# Designing a minibinder for an AsnC family regulator

The target is an AsnC family transcriptional regulator from Actinomycetes.

Target sequence: MSGLDELDVALLNALQGHPRAGHLELSRLTGVARATVQSRIEKMESAGVITGYGPDIDLHAAGYTVQAFVTLEIAQGALHEVRDVLERHPAVLDAFATTGTGDVLCRMAARNQEELQEALLEVTRSPHIARSTSVVVLSTVVEPRTLPLLATHARGGGRAPAYRDGKSSRRQG

Starting binder: HLNPLAASYDIERISTEDNPKYKMKVKLFVYKSEADFYKDFIERSKKIGERKGVIEYEFEIIIEDDDNQ

Structure prediction before any mutation:
Amino acid sequence: MSGLDELDVALLNALQGHPRAGHLELSRLTGVARATVQSRIEKMESAGVITGYGPDIDLHAAGYTVQAFVTLEIAQGALHEVRDVLERHPAVLDAFATTGTGDVLCRMAARNQEELQEALLEVTRSPHIARSTSVVVLSTVVEPRTLPLLATHARGGGRAPAYRDGKSSRRQG
Amino acid sequence: HLNPLAASYDIERISTEDNPKYKMKVKLFVYKSEADFYKDFIERSKKIGERKGVIEYEFEIIIEDDDNQ
Repeated sequence: MSGLDELDVALLNALQGHPRAGHLELSRLTGVARATVQSRIEKMESAGVITGYGPDIDLHAAGYTVQAFVTLEIAQGALHEVRDVLERHPAVLDAFATTGTGDVLCRMAARNQEELQEALLEVTRSPHIARSTSVVVLSTVVEPRTLPLLATHARGGGRAPAYRDGKSSRRQG
Repeated sequence: HLNPLAASYDIERISTEDNPKYKMKVKLFVYKSEADFYKDFIERSKKIGERKGVIEYEFEIIIEDDDNQ
């Protein structure tokens, strides 16, 4: 994949706004031929840019009103074992190996503080985890999202305007 | 008015081979207007801060897995 162009980003935006739209509706929303829409969507799927089509879920509205960031100190060389522990625990939303003083950073959610405590203890019972340190999320300042980042390459009218500016500069040369 | 505003936890495994044990340091964030309601609980904790009507308490306990399972 050589990167996303303005049409690719427009299709992704249309899908986010109309998640049940088929290729015909996407064609109408973007003003592009249906066959082109199909080709671009299939290309993004095969390249792994589009990984799936699912509902967006608000955990708070679903009753999971407590979230925490959890730093784990793990035994040297135990990342594979810790991954297995975290993958099996339903309260773990995601997890990352990081630089810094901790080894793994993850997010956990629960219906209340008592359930968060229980989940933390369940994870920390693993012999591969020496310590867990949590900080509780008081509020979400920015919701998870990707499209504003992807749109940064679609703004400004595409590559032709940038090349014209560069060609004007080289004329002096 | 029984629930603290929030809690955070630092849990360290201090295991023995057969009976894992954990040292848990708990930070509680409690509205100042409700602190008297938690008086007995707060007496076993240490006040470590206060900001904008929220008091931060800290206590430490040892948690053991149930030996009678």

All structures and binding outcomes here are computed rather than measured.

## The binder's first strand

Q: The starting binder, our first template, has no reliable pose, so the contacts of its strand residues D10 and I63 are unknown. Is it improved by D10P with I63M?

A: It appears not; predicted binding worsens. The pose remains uncertain. Proline may disrupt strand pairing, but neither substitution is tested alone.

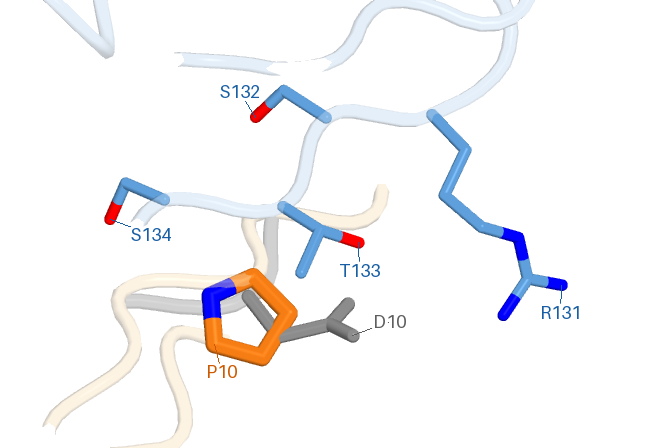
D10P beside target R131 to S134, with the old side chain gray, the new one orange and target residues blue. Each close-up shows one of several predicted models, with close polar atoms joined by dashes; the text goes by what most predictions agree on, which may be fewer bonds.

Q: S8, on the binder's first strand, and D18, in a loop, also have no known partners. In which direction does S8N with D18P push binding?

A: Upward, by prediction, and this mutant becomes the template. A pose emerges, with N8 against target S134 and V135 and hydrogen-bonded to the V136 backbone. P18 makes no lasting contact, though it might stiffen its loop. Either could be responsible.

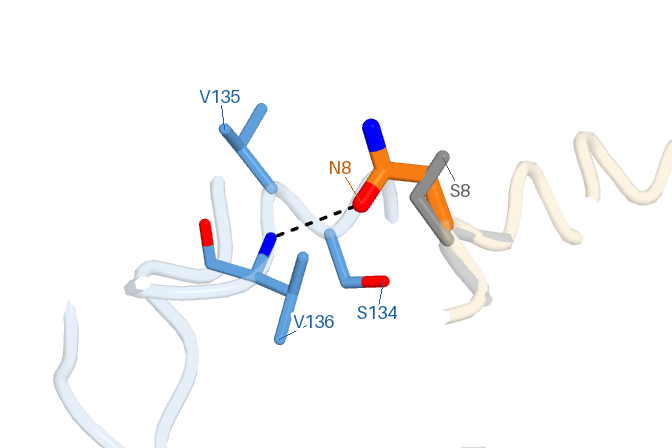
S8N beside target S134, V135 and V136.

Q: Binder D10 forms a salt bridge with target R131, while Y22, on the second strand, rests on target T124 and R125. Is the D10E/Y22E mutant predicted to bind more strongly?

A: No, it appears to bind far more weakly. No dependable pose survives. Losing the ring or lengthening the acid could each spoil the fit.

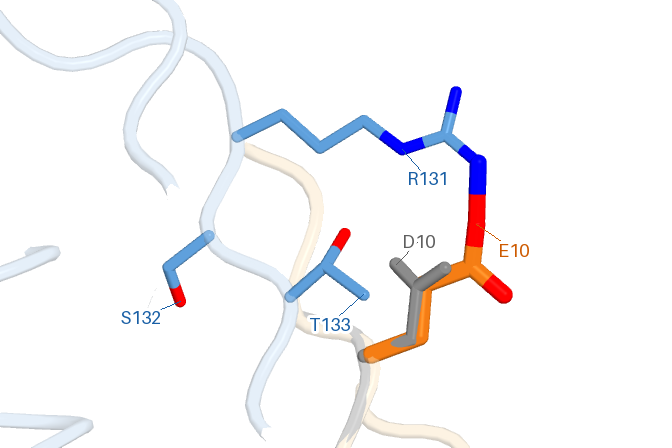
D10E near target R131, S132 and T133.

Q: Binder D10 pairs with target R131, and second-strand M24 touches target Q117. Is D10R with M24Q a gain, a loss or neutral?

A: A predicted loss. R10 hydrogen-bonds to target T133, Q24 does so to target Q117, and binder E12 now pairs with R131. However, R10 puts a positive charge against that same arginine, and repulsion plausibly outweighs the new bonds.

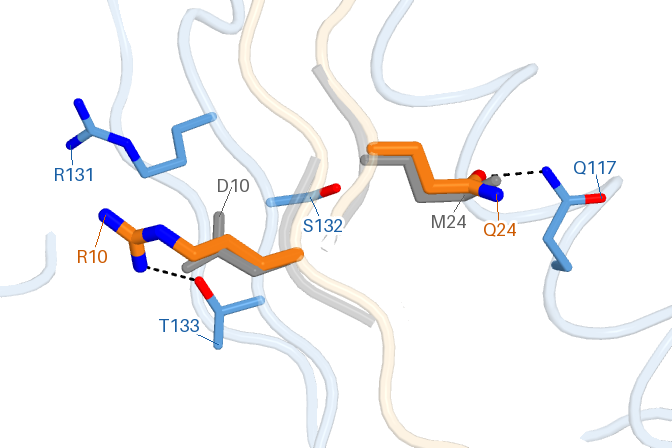
D10R and M24Q with target Q117, R131 and T133.

Q: Binder N8 lies along target S134 to V136, and E12 leans on target R131. Is the binder improved by N8F with E12D?

A: It appears not; predicted binding worsens sharply. The pose becomes unreliable. A bulky ring may crowd the paired strands, though the shorter acid could contribute.

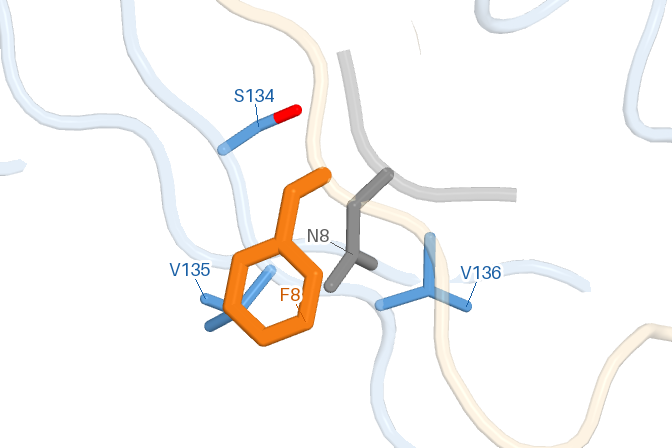
N8F beside target S134, V135 and V136.

Q: Binder R13 hydrogen-bonds to the backbone of target T124, R125, S126 and I129, while its main chain pairs with target A130. In which direction does R13Y push binding?

A: Downward, by prediction, with no trustworthy pose left. Backbone carbonyls at the end of a helix welcome a positive hydrogen-bond donor, a role tyrosine probably cannot fill.

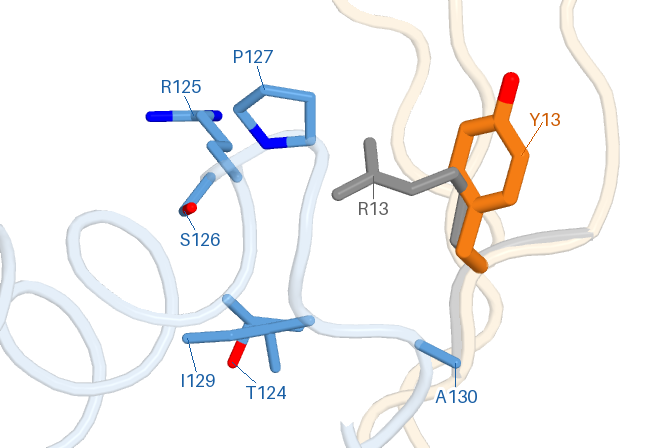
R13Y near target T124 to P127, I129 and A130.

Q: Binder I11 nestles against target L120, L121 and T124, and its backbone pairs with target S132. Is the I11E mutant predicted to bind more strongly?

A: No, it appears to bind much more weakly. It cannot be placed reliably, probably because burying a charge against leucines is costly.

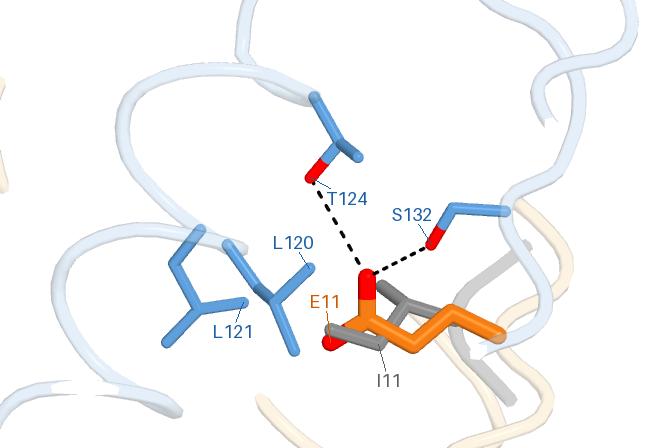
I11E with target L120, L121, T124 and S132.

Q: Binder E12 rests on target R131. Is E12D alone a gain, a loss or neutral?

A: A predicted loss. D12 still touches R131, so the contacts do not explain it. The drop is smaller than with N8F/E12D, suggesting that phenylalanine does harm of its own.

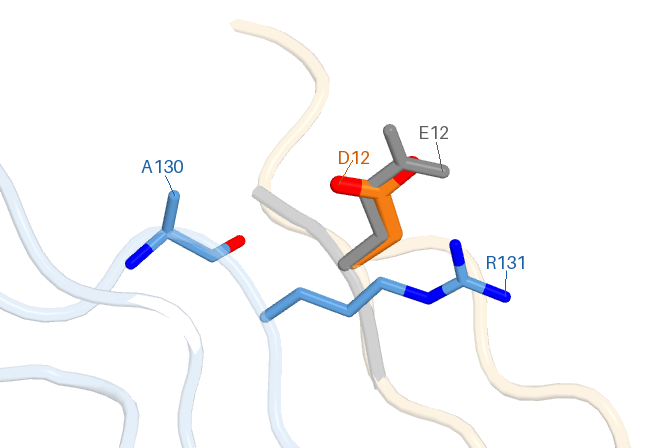
E12D beside target A130 and R131.

Q: Binder D10 pairs with target R131, and M24 touches target Q117. Is the binder improved by D10Q with M24Q?

A: It appears not; predicted binding hardly changes, and the template stays. Q10 touches target R131 and hydrogen-bonds to T133, while Q24 bonds to target Q117. Binder E12 takes over the salt bridge, and Y22 reaches target L121. Only position 10 separates this mutant from D10R/M24Q, pointing to arginine as that mutant's liability.

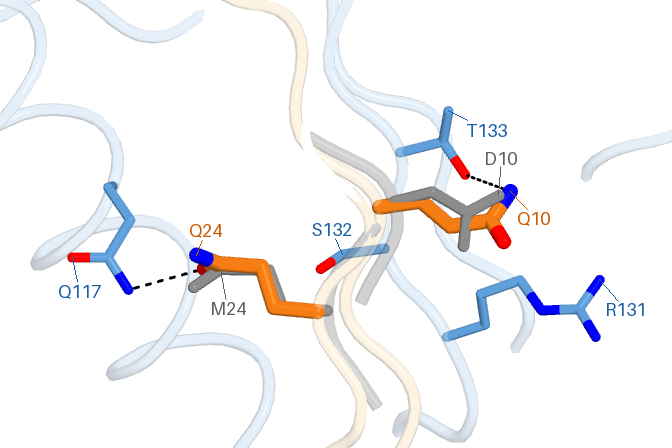
D10Q and M24Q with target Q117, R131 and T133.

## The binder's helix and sheet

Q: K52, on the binder's helix, has no lasting contact with the target. In which direction does K52Y push binding?

A: Steeply upward, by prediction, and this mutant becomes the template. Y52 lies against target E118, L121, E122 and R125, hydrogen-bonding to both glutamates. Binder F41 now meets target Q113 and E114, and binder R44 forms a salt bridge with E114. Some contacts go, including binder D65's bridge to target R125, but the tyrosine seems to anchor helix against helix.

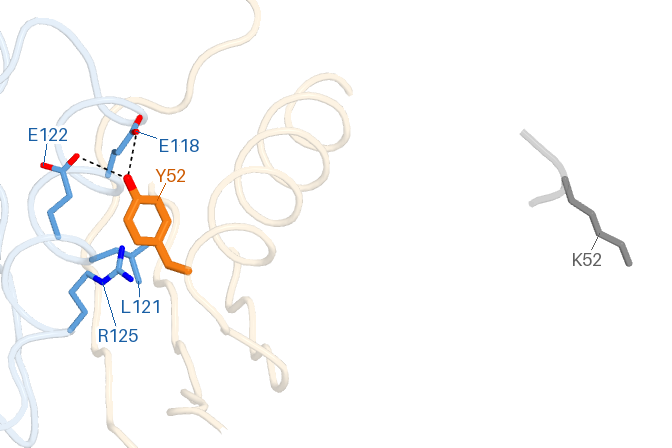
K52Y with target E118, L121, E122 and R125, the old binder laid onto the new pose.

Q: Binder Y52 bonds to target E118 and E122, and E12 touches target R131. Is the E12N/Y52W mutant predicted to bind more strongly?

A: No, it appears to bind far more weakly, and its pose is uncertain. Tryptophan is larger and lacks the hydroxyl, but shortening residue 12 already hurts in E12D, so both may contribute.

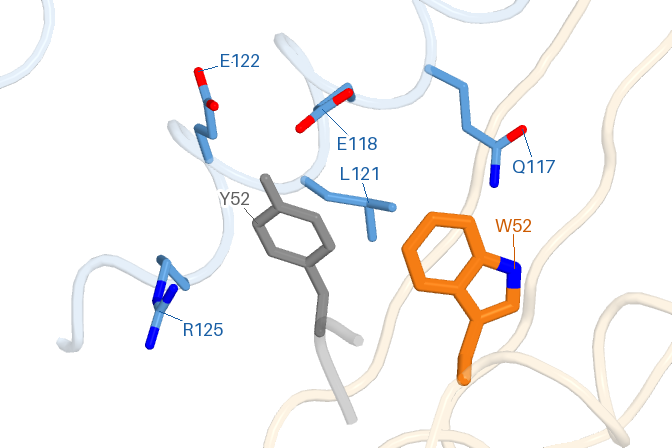
Y52W laid onto the earlier design's pose, near target E118, L121, E122 and R125.

Q: A6, early in the binder's first strand, touches target V136. Is A6V a gain, a loss or neutral?

A: Neutral, by prediction, so alanine stays. V6 keeps that contact, and binder A7 now meets target Q113. The extra bulk apparently adds little.

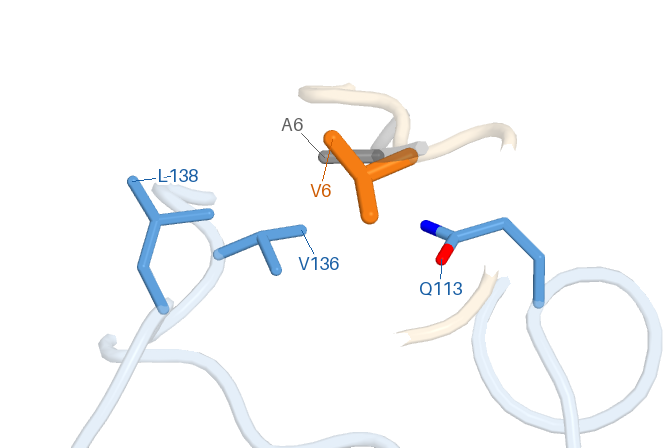
A6V near target Q113, V136 and L138.

Q: Binder N8 lies along target S134 to V136, and Y22 rests on target R125. Is the binder improved by N8Y with Y22D?

A: It appears not; predicted binding worsens greatly. Both new residues only graze those partners. Binder Y9 rearranges its hydrogen bonds, I11 loses target L121, and M24 loses target Q117. The sheet seems to sit less snugly, through either substitution or both.

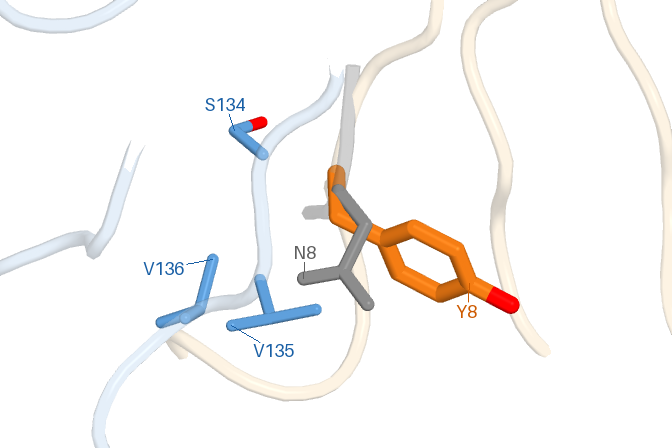
N8Y beside target S134, V135 and V136.

## Along the target's helix, loop and strand

Q: Binder R13 bonds to the backbone where the target's helix ends, and also touches target P127. In which direction does R13K push binding?

A: Nowhere; predicted binding stays put, as does the template. K13 keeps the bonds to target S126, I129 and A130, though not those to T124 and R125, and binder Y52 loses target E118. Set beside R13Y, this suggests that a flexible positive side chain is what counts.

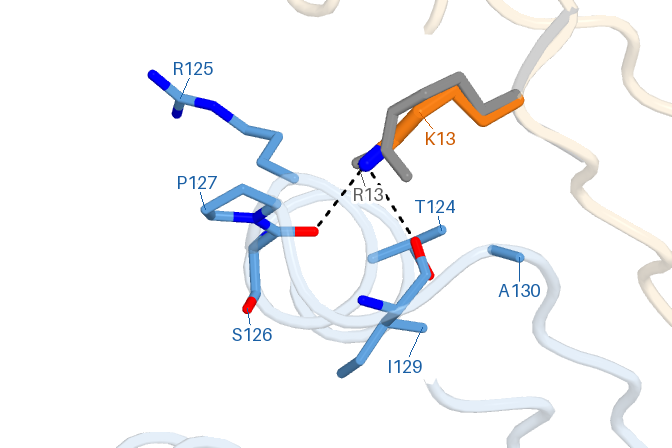
R13K near target T124 to P127, I129 and A130.

Q: Binder N8 contacts target S134 to V136, while G49, in the binder's helix, just brushes target Q117 and L121. Is the N8I/G49N mutant predicted to bind more strongly?

A: No, it appears to bind far more weakly. I8 touches only V135, while N49 bonds to Q117 and presses on L121. Binder A7 gains contacts, but Y9 and S45 lose bonds to target S134 and Q117, respectively. A side chain at 49 may wedge the helices apart, or isoleucine may shift the strand.

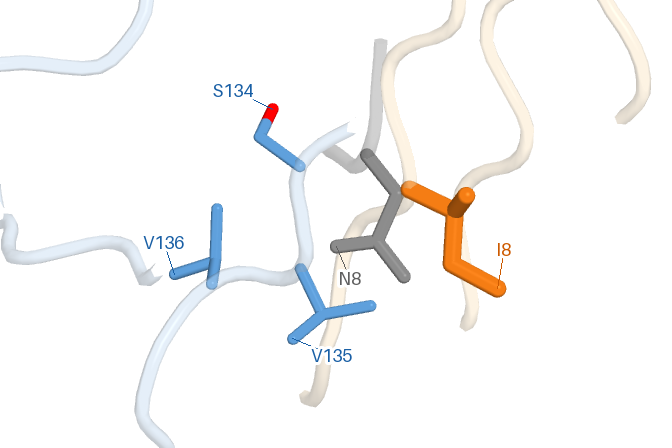
N8I beside target S134, V135 and V136.

Q: Binder Y52 sits among target E118, L121, E122 and R125. Is Y52E a gain, a loss or neutral?

A: A large predicted loss. E52 finds no stable partner, binder F41 leaves the target, and contacts from before K52Y return. Glutamate lacks the ring and is probably repelled by the target's glutamates.

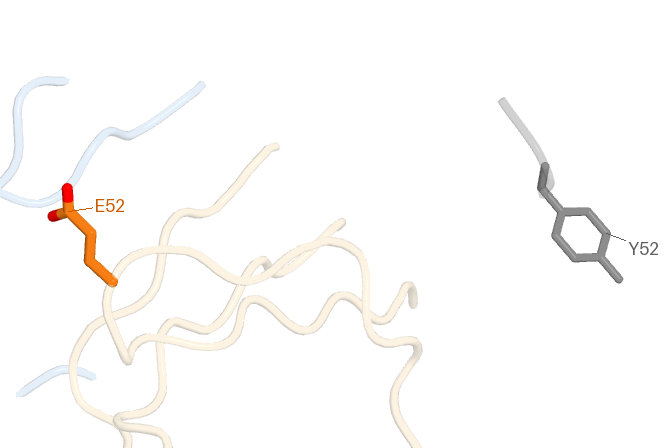
Y52E, with the old binder laid onto the new pose and no target residue near enough to draw.

Q: Binder N8 touches target S134 and V135 and bonds to the V136 backbone. Is the binder improved by N8S, which restores the starting residue?

A: It appears not; predicted binding is about the same, and N8 stays. Serine only skims those residues, so asparagine's contacts seem dispensable here. Perhaps D18P drives the earlier gain, or Y52 now masks the difference.

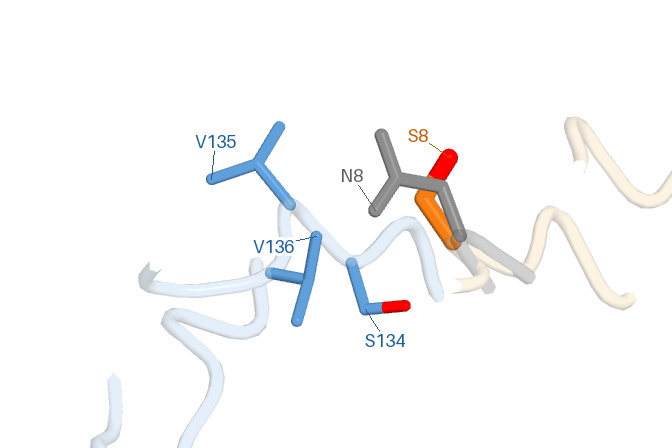
N8S beside target S134, V135 and V136.

Q: Binder A6 rests on target V136. In which direction does A6W push binding?

A: Nowhere; the prediction holds level, and the template keeps alanine. W6 touches target V66 as well as V136. As with valine, this position seems to tolerate bulk without rewarding it.

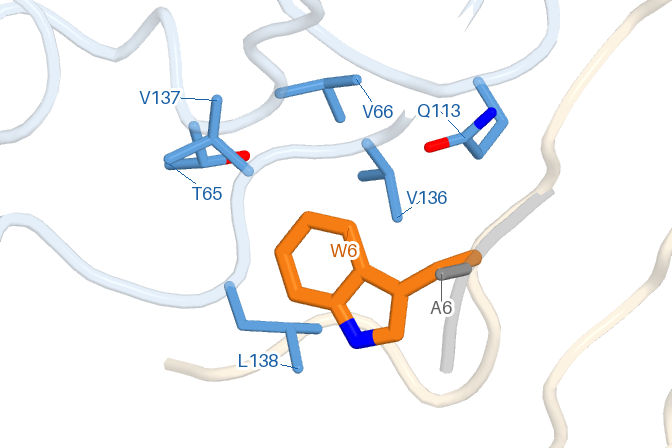
A6W near target V66, Q113, V136 and L138.

## The whole interface

The best design carries S8N, D18P and K52Y. It has a confidently modelled interface and is predicted to bind far better than the start.

Final binder: HLNPLAANYDIERISTEPNPKYKMKVKLFVYKSEADFYKDFIERSKKIGERYGVIEYEFEIIIEDDDNQ

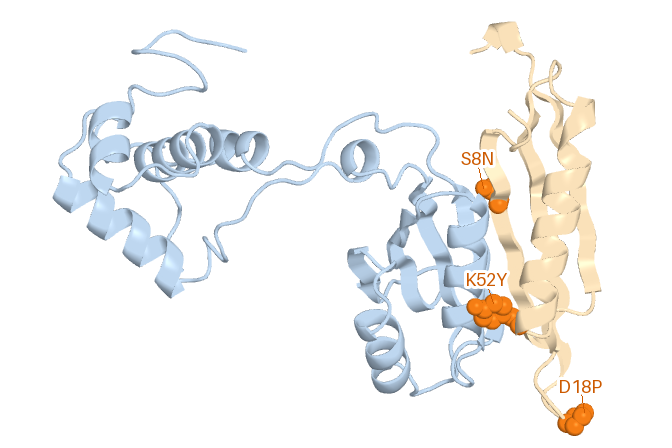
The final complex, with the target pale blue, the binder pale orange and side chains that differ from the start as orange spheres.

The predictions favor a binder that pairs a strand with target A130 to V136 and lays a helix along target Q113 to R125. On the binder's strand, they favor hydrophobic I11 against the target's leucines, arginine or lysine at 13, and glutamate over aspartate at 12. Position 10 suits aspartate, or glutamine alongside M24Q, position 8 suits a small polar residue, and position 6 is permissive. On the helix, they strongly favor tyrosine at 52, which offers both packing and hydrogen bonds.

They disfavor glutamate at binder positions 11 and 52, tyrosine at 13, and arginine at 10, facing target R131. Bulky residues at 8, acids at 22, asparagine at 49 and tryptophan at 52 also look risky, although that evidence comes only from paired substitutions.